Two helices against a loop-rich surface: notes on a designed minibinder

The target was a thiamine pyrophosphate-binding protein from Streptosporangium, possibly one domain of it: MDVIAARETERTPVLAEEVFAAGYDFITGVPDSHLAGFLSGLAEHPRAADRYLPGTREDNCVALAAGAYLAGATPLVFMKSAGLGTCVDALTSLALVYRVPLVLMVSWAGHDGRDVPHHNVIGGPAPAVLDALGIPVLRCRLADPAQVAERLRAALRTARSSRIPVAVLCAPEGA
The starting design was an 81-residue minibinder: SKFKKVVDKMVPLEDKKDVIQDKIDILEMNIDNLSAAEKQELAQLRAQYQDALQKQEALVPQRIQNMIEYRSRKANGLDPN

Co-folded model of the target and the binder:
């Protein structure tokens, strides 16, 4: 076996591949710099061609994912934690009322207080906001793609068994 | 790819919206007590935010059309495996 080919094989399972392998088949969210590595892999993945629609507002992405679920998809919504504030209405009136088992992949902006001020305000209380909504939270670090993938699989199982939204709260690289 | 270029352009626009939103939030905390200069600054920030959002929104319609065309070809058996 070629040593170079073996090294490249060891560097790729890409998180996007793991997301599709876990069974997520519709992906939406507002692209932001905290998720850059994941978004780069997602945008180039062959299965994203008709399964990934980026949006411009986090609450619209939640609503679209709820609609995709009702149409038979298994949705994943990504966002920065500041986006949670815009999603409260959509999460309560659409996802929780209709018991939609969607998974939120949330980058925990402001985790350590070293971000723009409004990220730091919402980032610190992100777990408390999700708890107040009754949304279970699994934590991981973006620097550990295998952990992120495992949490996304666990979140999907939890969302399906409880028929509620579940969040995977991802500490940024360098945390 | 063309799709990666769309996402790459959306990301810095989102970062710009974040900075603008922080400044808006600070002014809005004292909305009832803003000076005339601060009211003008708030209006300019809101316009800048909408400009960045509109630039992001302009990037999305081609993606939607490409997805519709892709799904049409797939449903008709034209998508190579």
């Amino acid at each position: 076996m070629d040593v170079i080919a073996a090294r490249e094989t060891e560097r790729t399972p890409v998180l996007a591949e793991e997301v599709f392998a876990a069974g997520y088949d519709f992906i939406t969210g507002v692209p932001d710099s905290h998720l850059a590595g994941f978004l780069s892999g997602l945008a180039e993945h062959p299965r994203a061609a008709d399964r990934y629609l980026p949006g411009t507002r986090e609450d619209n992405c939640v609503a679209l994912a709820a609609g995709a679920y009702l149409a038979g998809a298994t949705p994943l919504v990504f966002m920065k934690s500041a986006g949670l504030g815009t999603c409260v209405d959509a999460l309560t009136s659409l996802a929780l009322v209709y018991r939609v088992p969607l998974v939120l992949m949330v980058s925990w902006a402001g985790h350590d207080g070293r971000d723009v001020p409004h990220h730091n305000v919402i980032g610190g209380p992100a777990p408390a906001v999700l708890d107040a909504l009754g949304i279970p939270v699994l934590r991981c670090r973006l620097a550990d793609p295998a952990q992120v993938a495992e949490r996304l699989r666990a979140a999907l199982r939890t969302a399906r068994s409880s028929r509620i939204p579940v969040a995977v709260l991802c500490a940024p690289e360098g945390a | 790819s063309k799709f990666k270029k769309v996402v790459d352009k959306m990301v810095p626009l989102e970062d710009k919206k974040d900075v603008i939103q922080d400044k808006i939030d600070i002014l809005e905390m004292n909305i009832d007590n803003l000076s005339a200069a601060e009211k003008q600054e708030l209006a300019q920030l809101r316009a800048q935010y909408q400009d960045a959002l509109q630039k992001q929104e302009a990037l999305v319609p081609q993606r939607i059309q490409n997805m519709i065309e892709y799904r049409s070809r797939k449903a008709n058996g034209l998508d190579p495996n």

The site on the target was a mixture of small, greasy and charged features. Two loop stretches, V30 to S33 and D50 to T56, supplied much of the surface. Beside them lay helical residues, including A36, L39, S40, A43, E44, A48 and A49, with E58 and the strand residue K80 adding charge. The binder met this surface with two helices. Helix 1 ran across the V30 to S33 loop and the A43 region, while helix 2 lay along the D50 to T56 loop. Every structure and every change in binding described here was computed, and none was measured in a laboratory. Substitutions were tried on the best design so far, called the running best.

The first design carried L53F and Q56V, both on helix 2 of the binder. In the starting design, L53 and Q56 sat at the edge of the interface, each only grazing the target's T56. Within the binder, these two changes together were predicted to decrease its affinity for the target by a large margin, so the starting design stayed the running best. The variant's pose was too uncertain to read new contacts from. One possible reason is size: the larger aromatic ring of F53 may have been hard to fit at this edge. The pair was tested together, so neither substitution can be blamed alone.

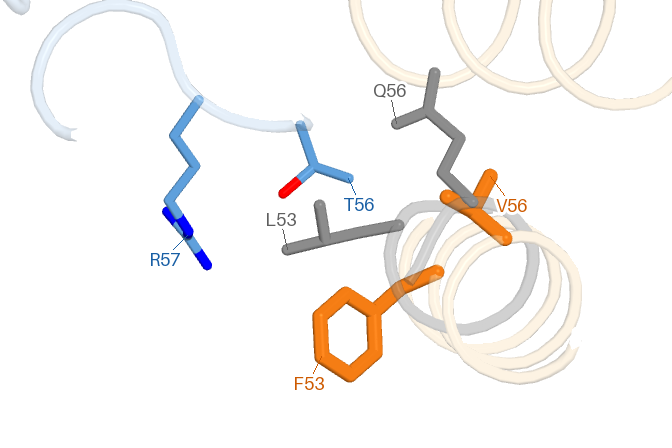
Close-up of L53F and Q56V laid onto the earlier design's pose, with the old side chains in gray, the new ones in orange and the target's T56 and R57 in blue. Each close-up shows one of several predicted models, with close polar atoms joined by dashes; the description keeps to bonds found in a majority of the models.

The next design combined M10G, D15L, D22N and R71K. On helix 1, M10 had packed against the target's P31 and P54, D15 had hydrogen-bonded to S33, and D22 had rested on P117. On helix 2, R71 had formed a salt bridge with D50 and a hydrogen bond to its backbone. The likely effect of the four substitutions was that predicted binding got much weaker, and none was kept. No dependable pose emerged to show what replaced the old contacts. Glycine has no side chain with which to cover the prolines, and leucine cannot hydrogen-bond through its side chain, so both losses may have contributed.

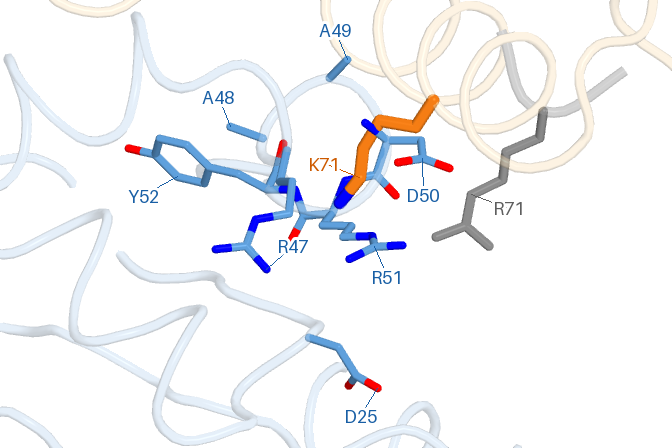
Close-up of R71K laid onto the earlier design's pose, with the target's D50, R51, Y52 and nearby residues drawn.

D15N and E57I came next. D15, on helix 1, hydrogen-bonded to the target's S33, and E57, on helix 2, packed against T56. The variant was predicted to bind the target far less tightly than the running best, which therefore remained the starting design. Its contacts could not be read with confidence. Both substitutions removed a negative charge, and that shared loss may have mattered, although the two effects cannot be separated.

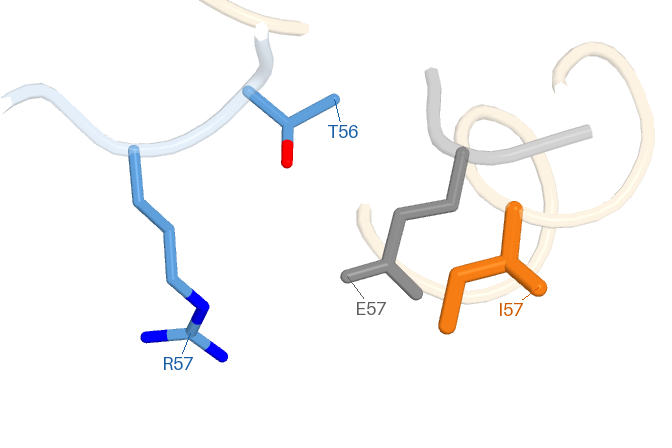
Close-up of E57I laid onto the earlier design's pose, with the target's T56 and R57 drawn.

Another four-part design held M10E, L53Y, R63G and M67F. M10 covered the target's P31 and P54, and L53 sat beside T56. R63 reached from helix 2 to hydrogen-bond with the backbone of A48, A49 and Y52, and M67 packed against D50 and L53. Within the binder, this set of changes was predicted to decrease its affinity for the target, and the running best did not change. The modelled interface was not reliable enough to list new contacts. A plausible contribution came from R63G, since glycine has no side chain to make those backbone hydrogen bonds, but the design did not isolate it.

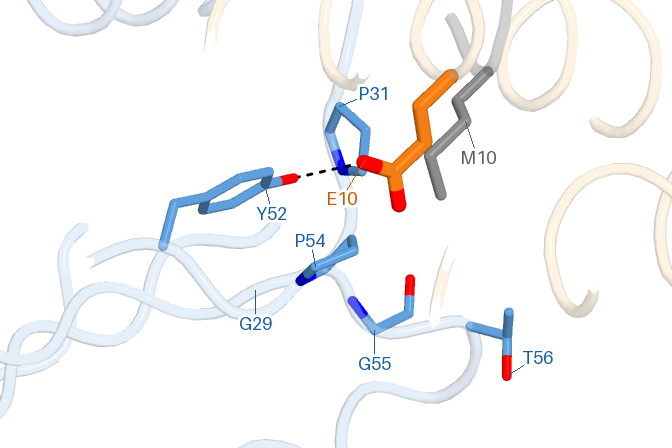
Close-up of M10E, with the target's P31, Y52, P54 and neighboring residues drawn.

D15A and R63K were then paired. The old D15 held its hydrogen bond to the target's S33, and the old R63 held its three backbone partners, A48, A49 and Y52. The likely effect of D15A with R63K was that predicted binding got weaker, so both were dropped. The new contacts remained unresolved. Alanine's side chain cannot hydrogen-bond to S33, which offers one reason. Lysine kept the positive charge at position 63, but whether that substitution helped or hurt cannot be told from the pair.

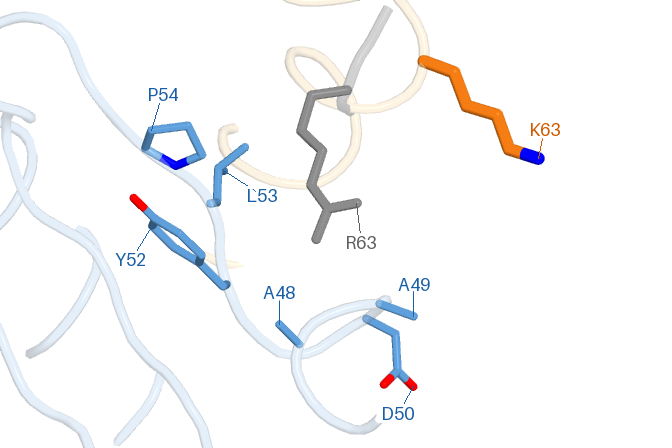
Close-up of R63K laid onto the earlier design's pose, with the target's A48, A49, D50, Y52, L53 and P54 drawn.

In the following design, D15S was joined by K74E. D15 again began with its hydrogen bond to the target's S33. K74, near the end of the helix 2 contact, sat close to the target's R51, two positive charges facing one another. The variant was predicted to bind the target less tightly than the running best, and the starting design was retained. On paper, K74E replaced a repulsion with a possible attraction, yet the pair still lost. With no trustworthy pose, the cause stays open; the shorter, uncharged serine may have been a poorer partner for S33.

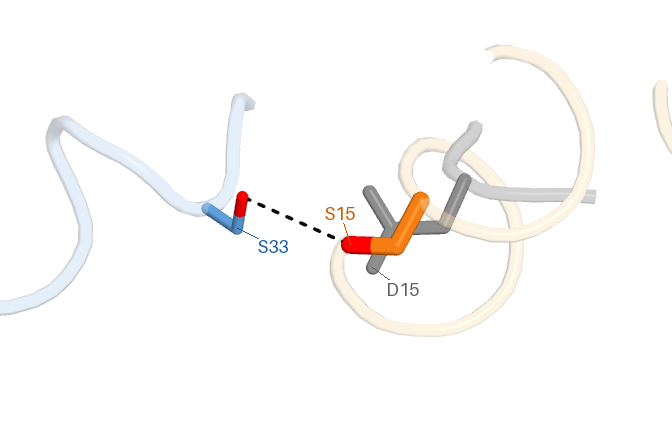
Close-up of D15S, with the target's S33 drawn.

K17P and D25N both fell on helix 1. K17 lay at the margin near the target's T56, and D25 lay near H118, neither with more than a light contact. Within the binder, the paired change was predicted to decrease its affinity for the target by a wide margin, and it was not carried forward. The resulting contacts were not defined. The likeliest reason is K17P, because proline in the middle of a helix tends to break or bend it, and helix 1 carried much of the interface. A residue with little contact of its own can still matter through the shape it supports.

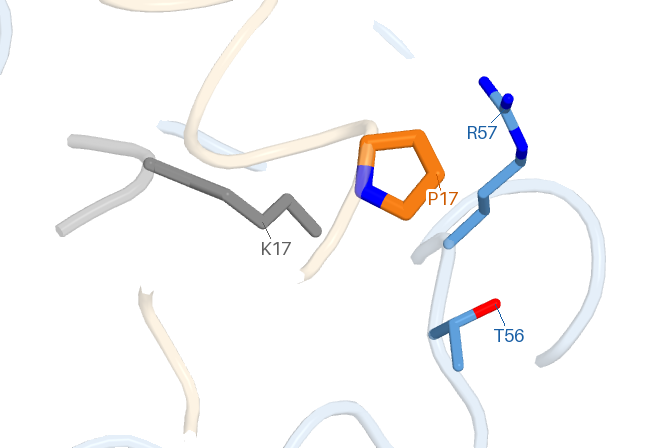
Close-up of K17P laid onto the earlier design's pose, with the target's T56 and R57 drawn.

V60A was a single substitution, so its result belongs to that position alone. V60, on helix 2, made light contact with the target's L53, P54 and T56. The likely effect of V60A was that predicted binding got weaker, and valine stayed. The variant's own contacts could not be established. Alanine is smaller and offers less greasy surface, so a small gap beside the loop is a reasonable inference.

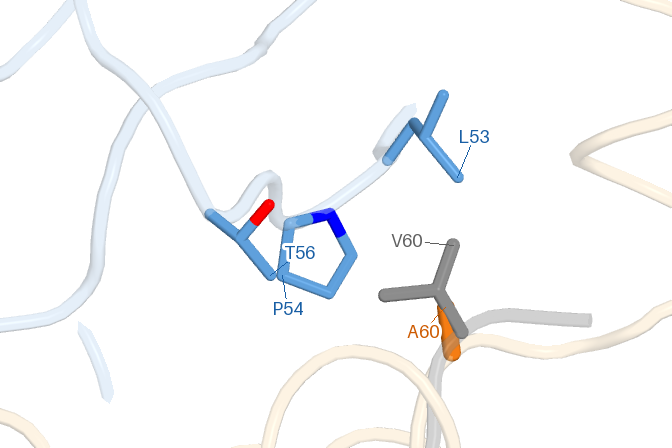
Close-up of V60A, with the target's L53, P54 and T56 drawn.

The same position then took a larger side chain, in a design with V60M and S1I. S1, in the loop before helix 1, lay lightly against the target's A43 and E44, while V60 had the loop neighbors just described. The variant was predicted to bind the target less tightly than the running best, so the starting design held its place. No firm set of contacts came out of the model. Methionine may have been too long for the space valine filled, although S1I could equally have been responsible.

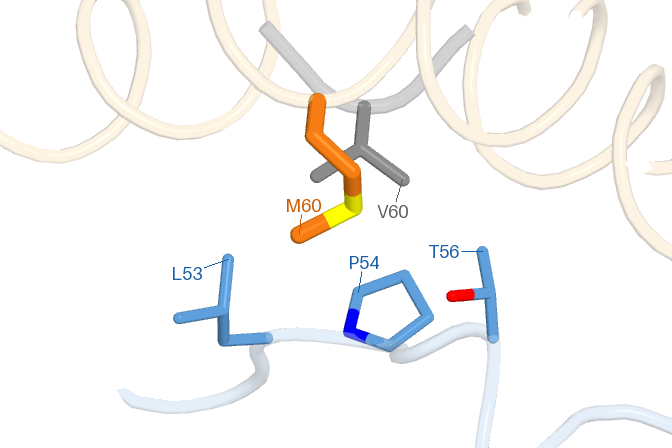
Close-up of V60M, with the target's L53, P54 and T56 drawn.

F3L was tested alone. F3, near the start of helix 1, packed its aromatic ring against the target's A43. Within the binder, the F3L change was predicted to increase its affinity for the target by a large margin, and the F3L design became the new running best. L3 kept A43 and also packed against A48 and Y52. The likely reason is that leucine, smaller and more flexible than phenylalanine, settled better among these residues while staying greasy.

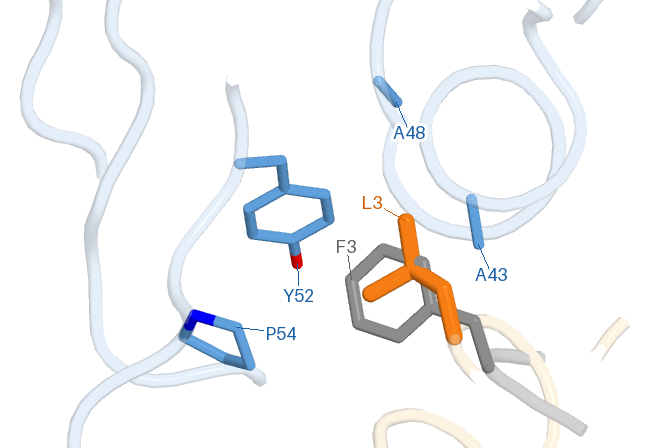
Close-up of F3L, with the target's A43, A48, Y52 and P54 drawn.

With L3 in place, R71K was tried by itself. R71 had a salt bridge with the target's D50, packed against it, and hydrogen-bonded to its backbone. The likely effect of R71K was that predicted binding got neither stronger nor weaker, and the F3L design was kept. K71 retained the salt bridge and the packing but lost the backbone hydrogen bond. The preserved positive charge probably accounted for most of what this position contributed.

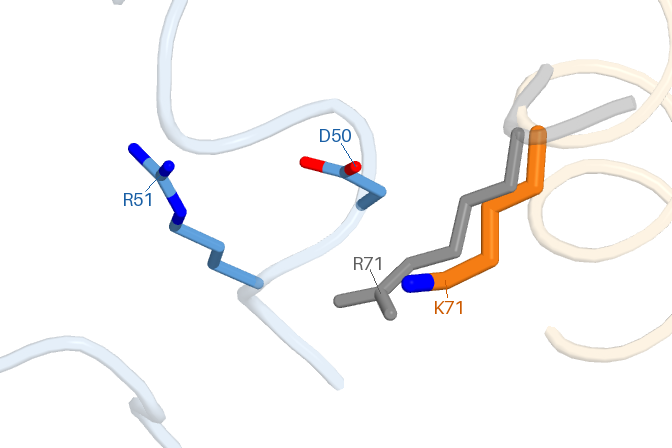
Close-up of R71K, with the target's D50 and R51 drawn.

Q21L followed, also alone. Q21, on helix 1, was only in light contact with the target's H118. The variant was predicted to bind the target about as well as the running best, and Q21 was left in place. L21 touched H118 just as lightly. With so little contact before or after, exchanging a polar side chain for a greasy one probably had little to act on.

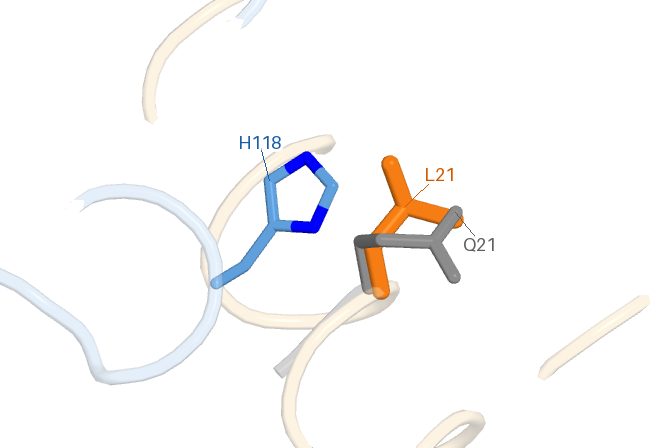
Close-up of Q21L, with the target's H118 drawn.

The next design combined L3F, D18Q, R63I and R71K. L3 packed against the target's A43, A48 and Y52. D18 formed a salt bridge with K80 and also met H118 and H119. R63 hydrogen-bonded to the backbone of A48, A49 and Y52 and packed against L53, and R71 held D50. Within the binder, the four changes together were predicted to decrease its affinity for the target by a large margin, and all were discarded. The final contacts were not clear. L3F undid a substitution that had helped by itself, which offers the simplest partial explanation; the shares of the others are unknown.

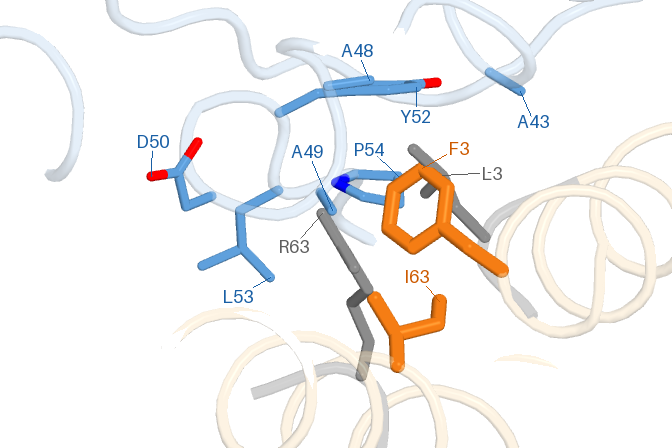
Close-up of R63I and L3F, with the target's A43, A48, A49, D50, Y52, L53 and P54 drawn.

D25L was a single change on helix 1, where D25 lay lightly against the target's H118. The likely effect of D25L was that predicted binding got neither stronger nor weaker, so the F3L design continued as the running best. L25 still brushed H118, and nearby D22 gained a hydrogen bond to the backbone of H118. That extra bond brought no visible benefit, perhaps because this end of the helix contributed little.

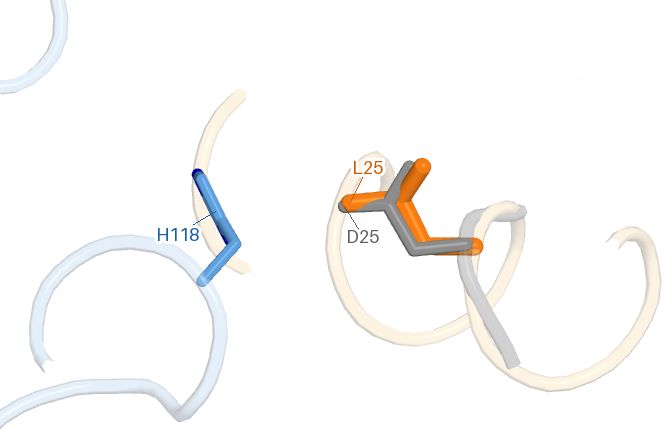
Close-up of D25L, with the target's H118 drawn.

E57Q, again alone, exchanged a negative side chain for a neutral one of similar size. E57 packed against the target's T56 from helix 2. The variant was predicted to bind the target far less tightly than the running best, and E57 was kept. Q57 still packed against T56, while K4, over on helix 1, lost its packing against A43. These contacts do not fully explain so large a drop. The lost charge may have mattered, but the model showed no direct partner for it.

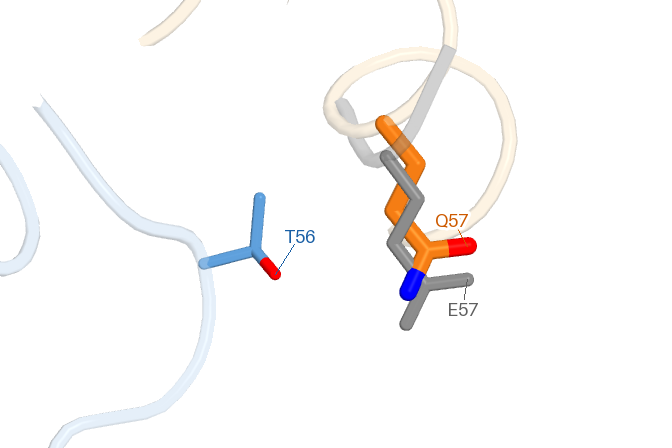
Close-up of E57Q, with the target's T56 drawn.

Q56M and R63Q were introduced together on helix 2. Q56 made slight contact with the target's T56, and R63 carried its backbone hydrogen bonds to A48, A49 and Y52 along with packing against L53. Within the binder, this pair was predicted to increase its affinity for the target, and both substitutions were carried forward. M56 packed more fully against T56. Q63 kept the hydrogen bonds to the backbone of A49 and Y52 and the packing against L53, but lost the one to A48. On helix 1, K4 gained a hydrogen bond to S40 and V7 packed against A43. Glutamine's polar side chain could still serve the backbone without a charge, though the gain cannot be divided between the two changes.

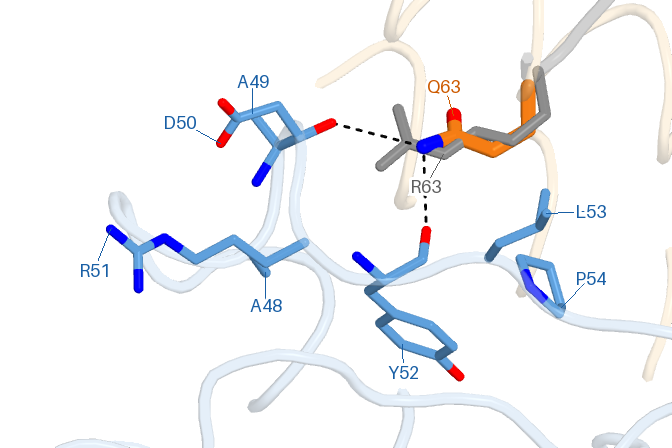
Close-up of R63Q, with the target's A48, A49, D50, R51, Y52, L53 and P54 drawn.

The following design held V11M, E28L, M56Q and P61E. V11, on helix 1, packed against the target's P31, D32 and S33, and M56 packed against T56. E28 and P61 had no steady contact with the target. The likely effect of the four substitutions was that predicted binding got stronger, and this design became the running best. M11 kept P31 and D32 and exchanged S33 for A36. Q56, the original residue restored, only grazed T56, while L53 now packed against T56 and V60 against G55. E57 no longer packed against T56. The longer methionine probably helped reach A36, but E28L and P61E may also have contributed, and no variant separated them.

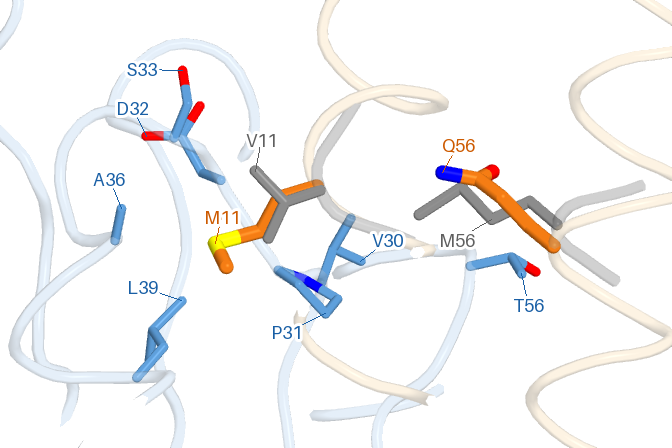
Close-up of V11M and M56Q, with the target's P31, D32, S33, A36, T56 and nearby residues drawn.

That last design was the overall best, predicted to bind far more tightly than the starting design. It differed from the start by F3L, V11M, E28L, P61E and R63Q: SKLKKVVDKMMPLEDKKDVIQDKIDILLMNIDNLSAAEKQELAQLRAQYQDALQKQEALVEQQIQNMIEYRSRKANGLDPN

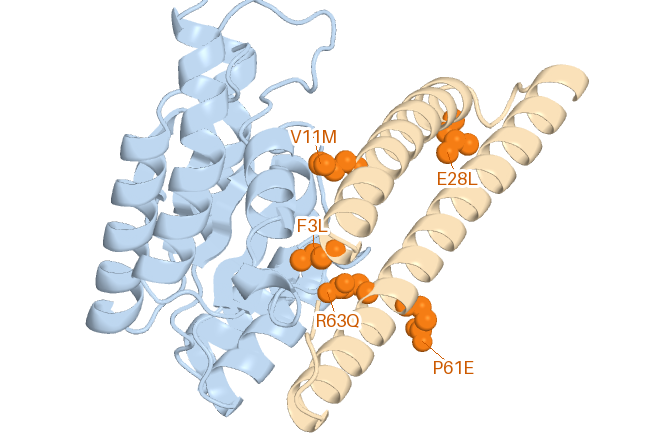
The whole final complex, with the target in pale blue, the binder in pale orange, and the side chains that differ from the start shown as orange spheres.

What, then, did this target want from a binder? The predictions favored a greasy, well-fitted stripe along helix 1. Leucine at position 3 has the clearest support, since F3L helped greatly by itself. In the final design, V7 and M10 continued the stripe over L39, A43, Y52, P31 and P54, and M11 reached A36. Methionine at 10 looks worth keeping, although its replacements, glycine and glutamate, were tested only in losing groups.

Charge belonged at particular points. D18 and E14 paired with K80, and a positive side chain at 71 suited D50, with arginine and lysine predicted to be nearly equal when compared directly. D15 hydrogen-bonded to S33, and every design that replaced it lost, though always in company with other changes. E57 should stay, because E57Q alone was costly even though the contacts did not say why.

On helix 2, position 63 favored a side chain able to hydrogen-bond to the backbone of A49 and Y52. Glutamine came in with a gain, while glycine, lysine and isoleucine appeared only in losing combinations. Valine suited position 60: alanine was worse alone, and methionine was worse alongside S1I. Position 56 gave no clear verdict, since winning designs carried either methionine or glutamine there.

The main things to avoid were a proline within helix 1, a bulky ring at position 3, and the loss of E57. Positions 21 and 25, at the edge near H118, tolerated leucine but offered no predicted gain, so they are poor places to look for large improvements.